Researcher: The target is the bacterial NADH ubiquinone oxidoreductase 20 kDa subunit.

Target sequence: MFWPIYGLTKKYTEKKLNISKLNLKQLYIKNIFKRSIHIFCIDVGNDNALNFEIFALLSPKYNLHRLGIFFTQTPREADLLIVLGRPTEKMVPLMLEAINQMPEPFGVLLTENNDLGLSFDNFDIPNVIGHIKGDVSRDEMLSYILAFMKGDEKK

Starting minibinder: SSEFTLQLIAIVAEMVEELQEEPDKEYAEDIIMIIKAVIYFVEKYEGDEEAIEILKQLLEIAEEIYNQ

This is the structural model for those sequences.
């Protein structure tokens, strides 16, 4: 009985031509463990859509650890702060305190998908590596994380 | 290709190989998201056309499995 094996083998054969160029994976696995980044996310507004996108990003959380990406429960242990939404007046002190707790070197990724809350222009936020406005996607968030990791590769 | 980009490609290629050996729609969806993000990163920050071509081929394999 070869139906499962035939289907998988045929597909594997047809698509493997360029994977053989990548036979360096054993050499690079060691280097992956040297490039870890710890992320603290803070929800500062009423933007449930952004919370949904961060939950979607966490869906591949097991796979993100293979990229050296970890989420932490405190800004004191983080390399990157992701701000989810524009802050409400009550959340401004919490946002600023989280930024203040970040050990140098650190980055800040600002995300917003609506005009609710206070504009980030009202604050002098340090170390901003990106500012995603509008239809914030997990692909775009992850690409900024990867860019930050590359910039921090000697850490 | 930068060392960082080569490491990303190696990890992604390993994920796609695992997916080919044990197809799974949920795992395929996760891998597709990761590959798209890596392509976006390489296009924007590296400009490595060879790496992008390899990543697009890996994406096609993962998408084909997802759509089965």

Modeller: Every structure and every effect on binding here is a computed prediction of the interface, not a measurement.

Researcher: The first round combines Tyr45Ile, Glu46Asp and Ile65Trp in the binder. What happens?

Modeller: Predicted binding is weaker, so the starting design stays as the template, the best so far. In helix 2, Ile45 still meets the target's Ala147, and Asp46 keeps the salt bridge to its Lys150 but loses glutamate's packing against that lysine. Position 65, in helix 3, has no lasting contact either way. Smaller side chains may cover this patch less well, but no single mutation can be blamed.

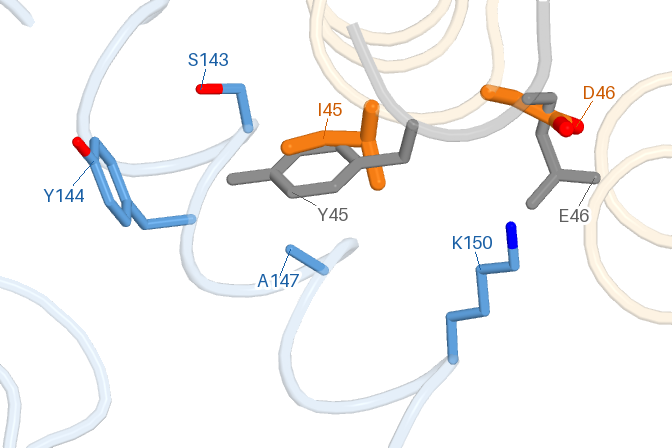
Tyr45Ile and Glu46Asp near Ala147 and Lys150, with old side chains gray, new ones orange and target residues blue. In every panel, a dashed line is a polar contact in that particular model; a bond that most other predictions lack is treated as absent in the text.

Researcher: What about Phe41Tyr, in helix 2?

Modeller: Predicted binding is about the same, and the template stands. Tyrosine keeps the ring's contacts with the target's Leu146, Ala147 and Lys150 and adds Ser143. Elsewhere, the binder's Ala10 picks up the target's Leu27, while its Glu46 stops packing against Lys150. The site seems to accept a hydroxyl without rewarding it.

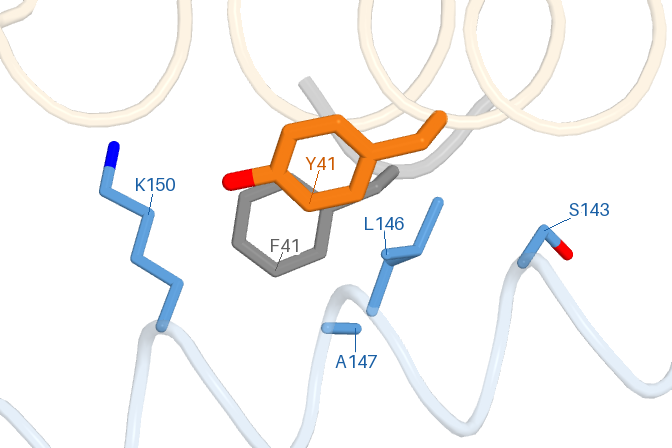
Phe41Tyr beside the target's Ser143, Leu146, Ala147 and Lys150.

Researcher: And Phe4Tyr, Asp30Asn and Ala37Glu together?

Modeller: That variant is predicted to bind far more weakly, with no reliable placement on the target, and is dropped. In the template, Phe4 in helix 1 rests on the target's Met149 and Lys150. From helix 2, Asp30 touches its Pro60, and Ala37 its Asp139 and Leu142. Glutamate at 37 could crowd that spot and repel Asp139, but the other mutations could also be responsible.

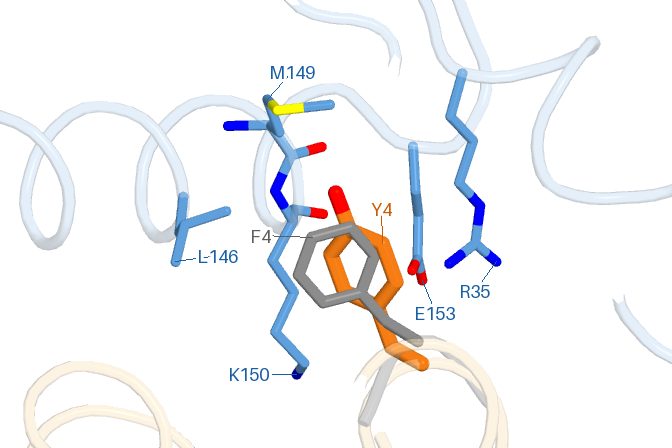
Phe4Tyr, laid onto the template's pose, near the target's Leu146, Met149 and Lys150.

Researcher: What does Phe4Val do alone?

Modeller: Predicted binding is much weaker, so Phe4 stays. Again no trustworthy binding position emerges. Valine is hydrophobic but short, and probably cannot replace the broad ring lying against the target's Met149 and the hydrocarbon stem of Lys150.

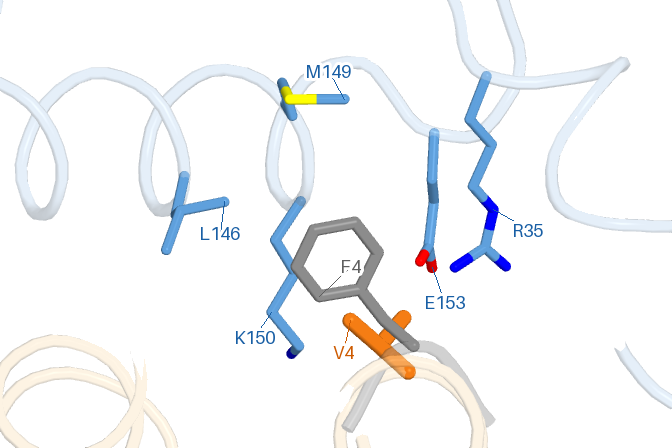
Phe4Val, overlaid on the template's pose, near the target's Leu146, Met149 and Lys150.

Researcher: How does Glu18Tyr, in helix 1, fare?

Modeller: It is predicted to bind more weakly and is set aside. Glu18 forms a salt bridge with the target's Arg66, whereas tyrosine finds no stable partner and the binder shifts position. That suggests the negative charge is useful here.

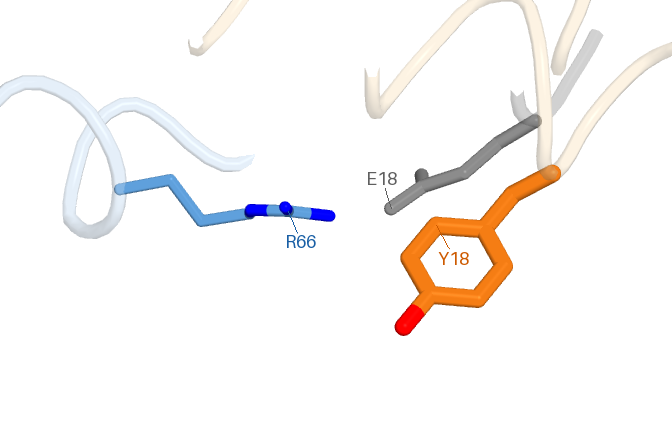
Glu18Tyr with the target's Arg66.

Researcher: And Glu64Asp, in helix 3?

Modeller: Predicted binding hardly changes, and neither does the template. Glu64 only grazes the target's Lys11, so little seems to be lost when the shorter aspartate makes no contact.

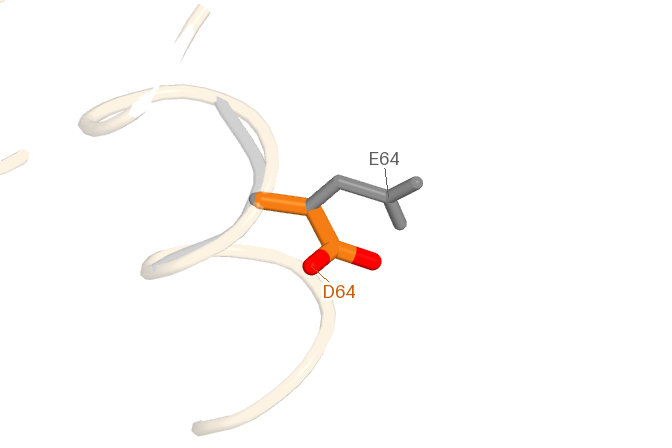
Glu64Asp, with the old binder laid onto the new pose and no target residue close enough to draw.

Researcher: What about the same swap nearby, Glu60Asp?

Modeller: The variant is predicted to bind about as tightly and is not kept. Glu60 has a salt bridge to the target's Lys15, which aspartate, one carbon shorter, does not maintain. This charge pair apparently contributes little, so not every modelled salt bridge matters equally.

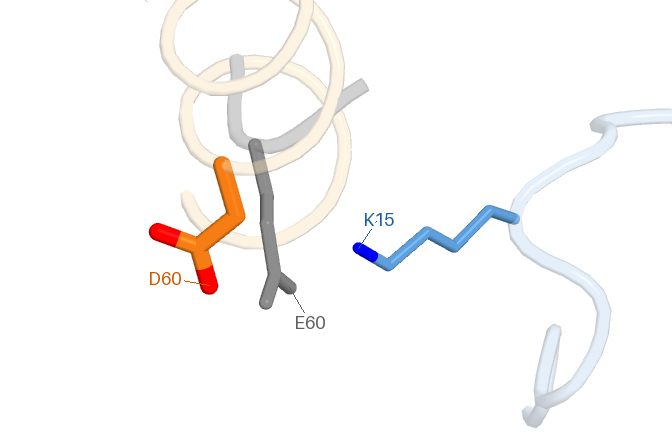
Glu60Asp with the target's Lys15.

Researcher: What comes of Ala10Ser, in helix 1?

Modeller: Predicted binding stays level, so alanine remains. It just brushes the target's Tyr28, while serine sits against Leu27. Meanwhile the binder's Gln7 loses the target's Asn31, and its Met33 loses Leu142. Either small residue seems acceptable.

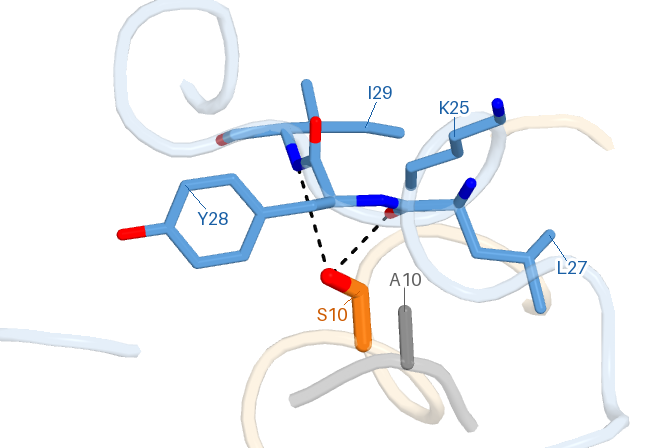
Ala10Ser near the target's Leu27 and Tyr28.

Researcher: And Gln7Leu, a turn earlier in that helix?

Modeller: There is no real change in predicted binding, and the template is retained. Glutamine touches the target's Asn31, and leucine extends this to Tyr28 and Arg35. The binder moves, bringing its Tyr27 against the target's Tyr62 and taking its Ile11 off Arg66. The gains and losses may cancel.

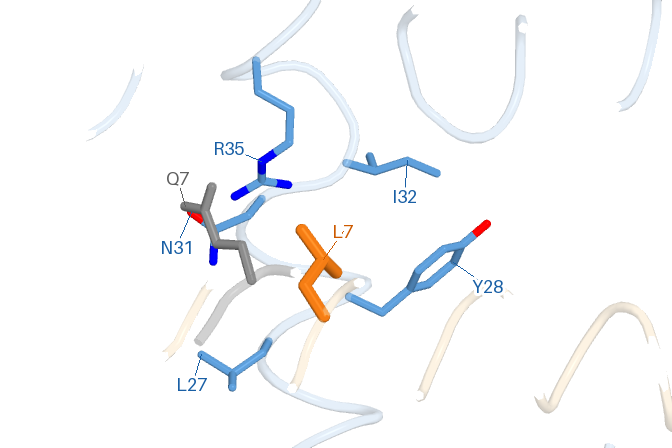
Gln7Leu among the target's Tyr28, Asn31 and Arg35.

Researcher: What does Glu21Leu do?

Modeller: It leaves predicted binding essentially unchanged and is not carried forward. Neither side chain at this helix 1 position holds a contact with the target, so the added hydrophobic surface presumably has nothing to cover.

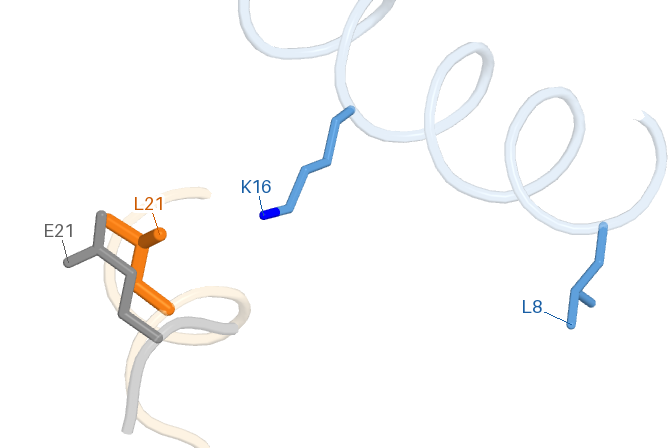
Glu21Leu with the target's Leu8 and Lys16.

Researcher: How about Tyr45Phe, in helix 2?

Modeller: Predicted binding is stronger, and this becomes the template. Tyrosine lies against the target's Ala147, while phenylalanine reaches Ser143 and Tyr144 too. The binder's Tyr40 and Lys44 also gain packing against the target's Glu140 and Tyr144 respectively, although its Ile11, Met33 and Phe41 give up some contact. Without the hydroxyl, the ring probably settles more snugly against this target helix.

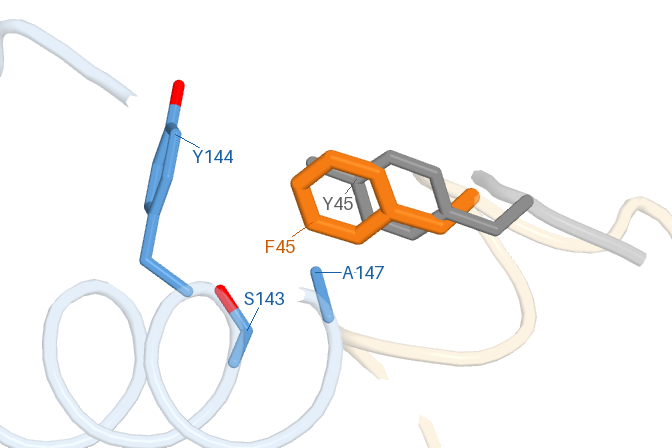
Tyr45Phe beside the target's Ser143, Tyr144 and Ala147.

Researcher: And Ser2Ile, in the loop that begins the binder?

Modeller: This is predicted to bind more weakly than the new template, so serine stays. Ser2 skims the target's Lys150, and isoleucine makes no persistent contact. So small a difference does not explain the result. Serine often caps the start of a helix, which isoleucine does poorly, but that is conjecture here.

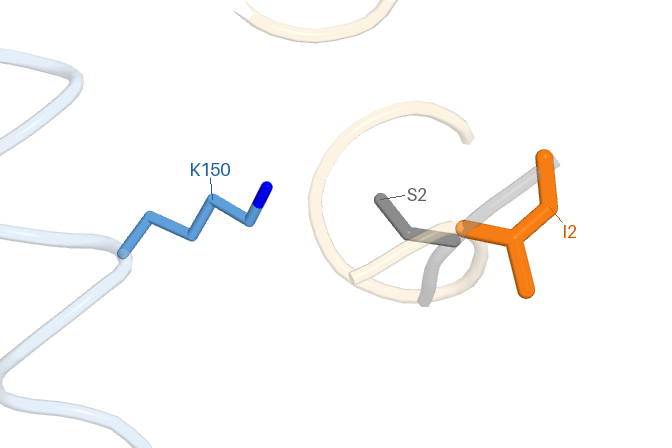
Ser2Ile near the target's Lys150.

Researcher: What happens with Tyr40Leu, in helix 2?

Modeller: The variant is predicted to bind more tightly and takes over as the template. Tyrosine contacts the target's Glu140 and Ser143, whereas leucine rests against Asp139. The binder's Met33 now meets the target's Leu57 and Leu142, and its Phe41 regains Lys150, though its Lys44 and Phe45 lose some packing. Since aspartate is no natural partner for leucine, the benefit may come from a smaller side chain letting the helix seat better.

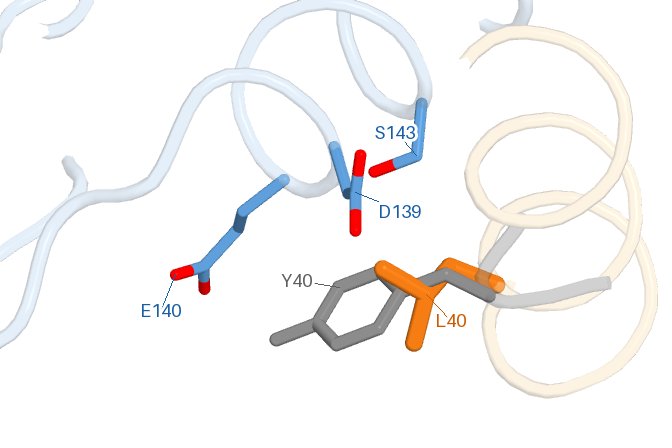
Tyr40Leu beside the target's Asp139, Glu140 and Ser143.

Researcher: What about Phe4Tyr with Glu46Ser and Glu53Asp?

Modeller: Predicted binding is far weaker, and none of them is kept. In this template, Phe4 nestles among the target's Phe33, Leu146, Met149 and Lys150. Tyrosine keeps Lys150 and hydrogen bonds to the Leu146 backbone, but loses the other packing. Ser46 gives up both the salt bridge and the packing with Lys150, while position 53, in helix 3, has no regular contact before or after. The binder shifts, and its Ile54 leaves the target's Ile19. A hydroxyl may suit the greasy site around position 4 poorly, but Phe4Tyr appears only in combinations, and the lost charge at 46 could matter too.

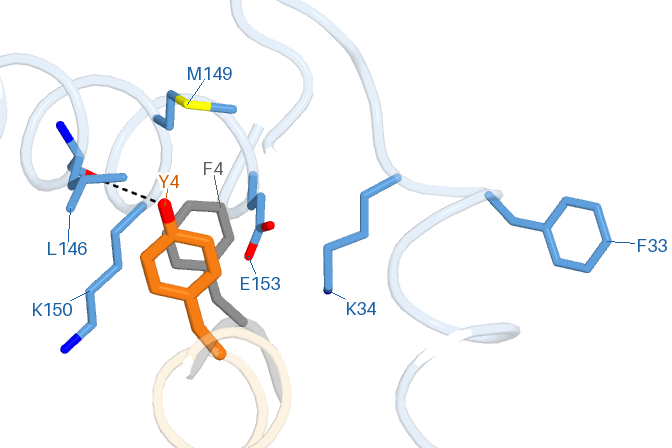
Phe4Tyr among the target's Phe33, Leu146, Met149 and Lys150.

Researcher: And Phe41Ile?

Modeller: It is predicted to bind much more weakly, so the template holds. Phe41 spans the target's Ser143, Leu146, Ala147 and Lys150, and with isoleucine the complex has no dependable arrangement. Given that tyrosine is tolerated, the site probably needs a broad, flat ring rather than hydrophobicity alone.

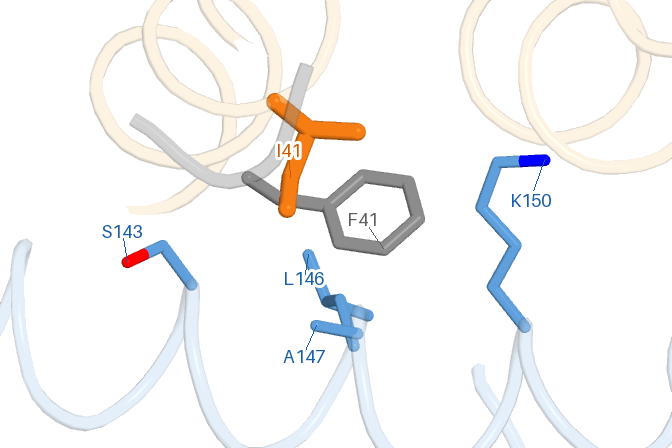
Phe41Ile beside the target's Ser143, Leu146, Ala147 and Lys150.

Researcher: How do Gln7Arg, Asp30Ser and Phe41Tyr do together?

Modeller: Predicted binding is stronger, and all three enter the template. Gln7, by this stage, hydrogen bonds to the backbone of the target's Ile32 and touches its Phe33. Arginine keeps that bond, leans on Ile32 instead and adds a salt bridge to Glu153. Position 30 trades contact with the target's Pro60 for a hydrogen bond to the Lys61 backbone and contact with Tyr62. Tyr41 keeps phenylalanine's partners. As the binder shifts, its Met33 exchanges the target's Leu57 for Asp139, and its Glu46 loses packing against Lys150. Phe41Tyr alone makes little difference on the starting design, so the new polar links at 7 and 30 are plausible causes, though neither is isolated.

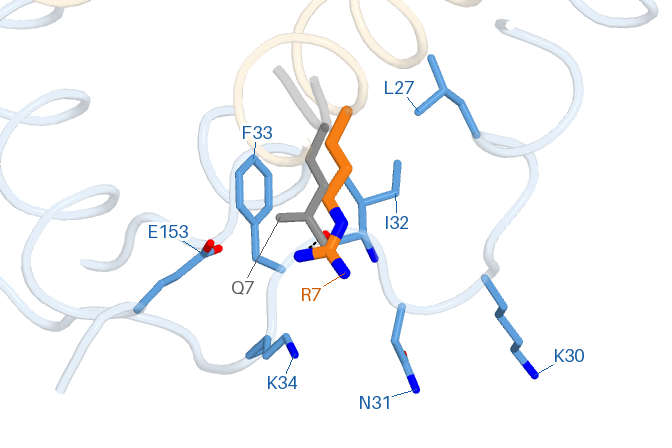
Gln7Arg near the target's Ile32, Phe33 and Glu153.

Researcher: And Glu53Gln, in helix 3?

Modeller: Predicted binding is about equal, so the template is unchanged. Neither residue engages the target steadily, which probably explains why removing the charge matters so little.

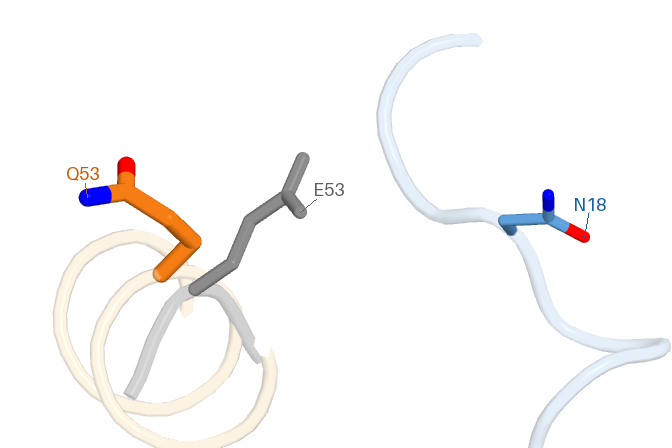
Glu53Gln with the target's Asn18.

Researcher: Which design is best overall?

Modeller: The one carrying Gln7Arg, Asp30Ser, Tyr40Leu, Phe41Tyr and Tyr45Phe. It is predicted to bind far more tightly than the starting design, and its modelled interface is well defined.

Final sequence: SSEFTLRLIAIVAEMVEELQEEPDKEYAESIIMIIKAVILYVEKFEGDEEAIEILKQLLEIAEEIYNQ

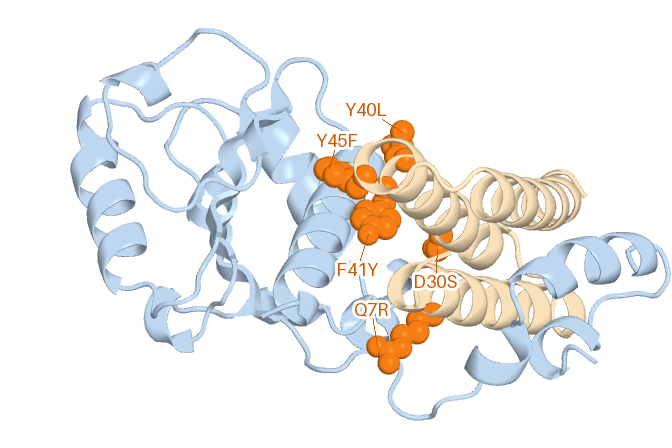
The whole final complex, with the target pale blue, the binder pale orange and side chains that differ from the start as orange spheres.

Researcher: So what does this target want from a binder?

Modeller: The predictions favor aromatic rings along the target's helical stretch from Ser143 to Lys150: phenylalanine at binder position 4, phenylalanine or tyrosine at 41, and phenylalanine at 45. Leucine is preferred to tyrosine at 40. Further nonpolar contact comes from the binder's Leu8, Ile11, Met33 and Ala37, though their individual contributions are untested.

Around that core, the predictions favor glutamate at 18, facing the target's Arg66. The best design also pairs its Glu14 with Arg66, its Lys44 with Glu140 and its Glu46 with Lys150. Arginine at 7 and serine at 30, both bonding to the target's backbone, are supported only as part of a combination.

The clearest things to avoid are branched aliphatic replacements for the rings at 4 and 41, tyrosine at 18 and isoleucine at 2. Tyrosine at 4, glutamate at 37 and shorter side chains at 46 are suspect, but occur only alongside other mutations. The single swaps at 10, 21, 53, 60 and 64 leave predicted binding much as it is.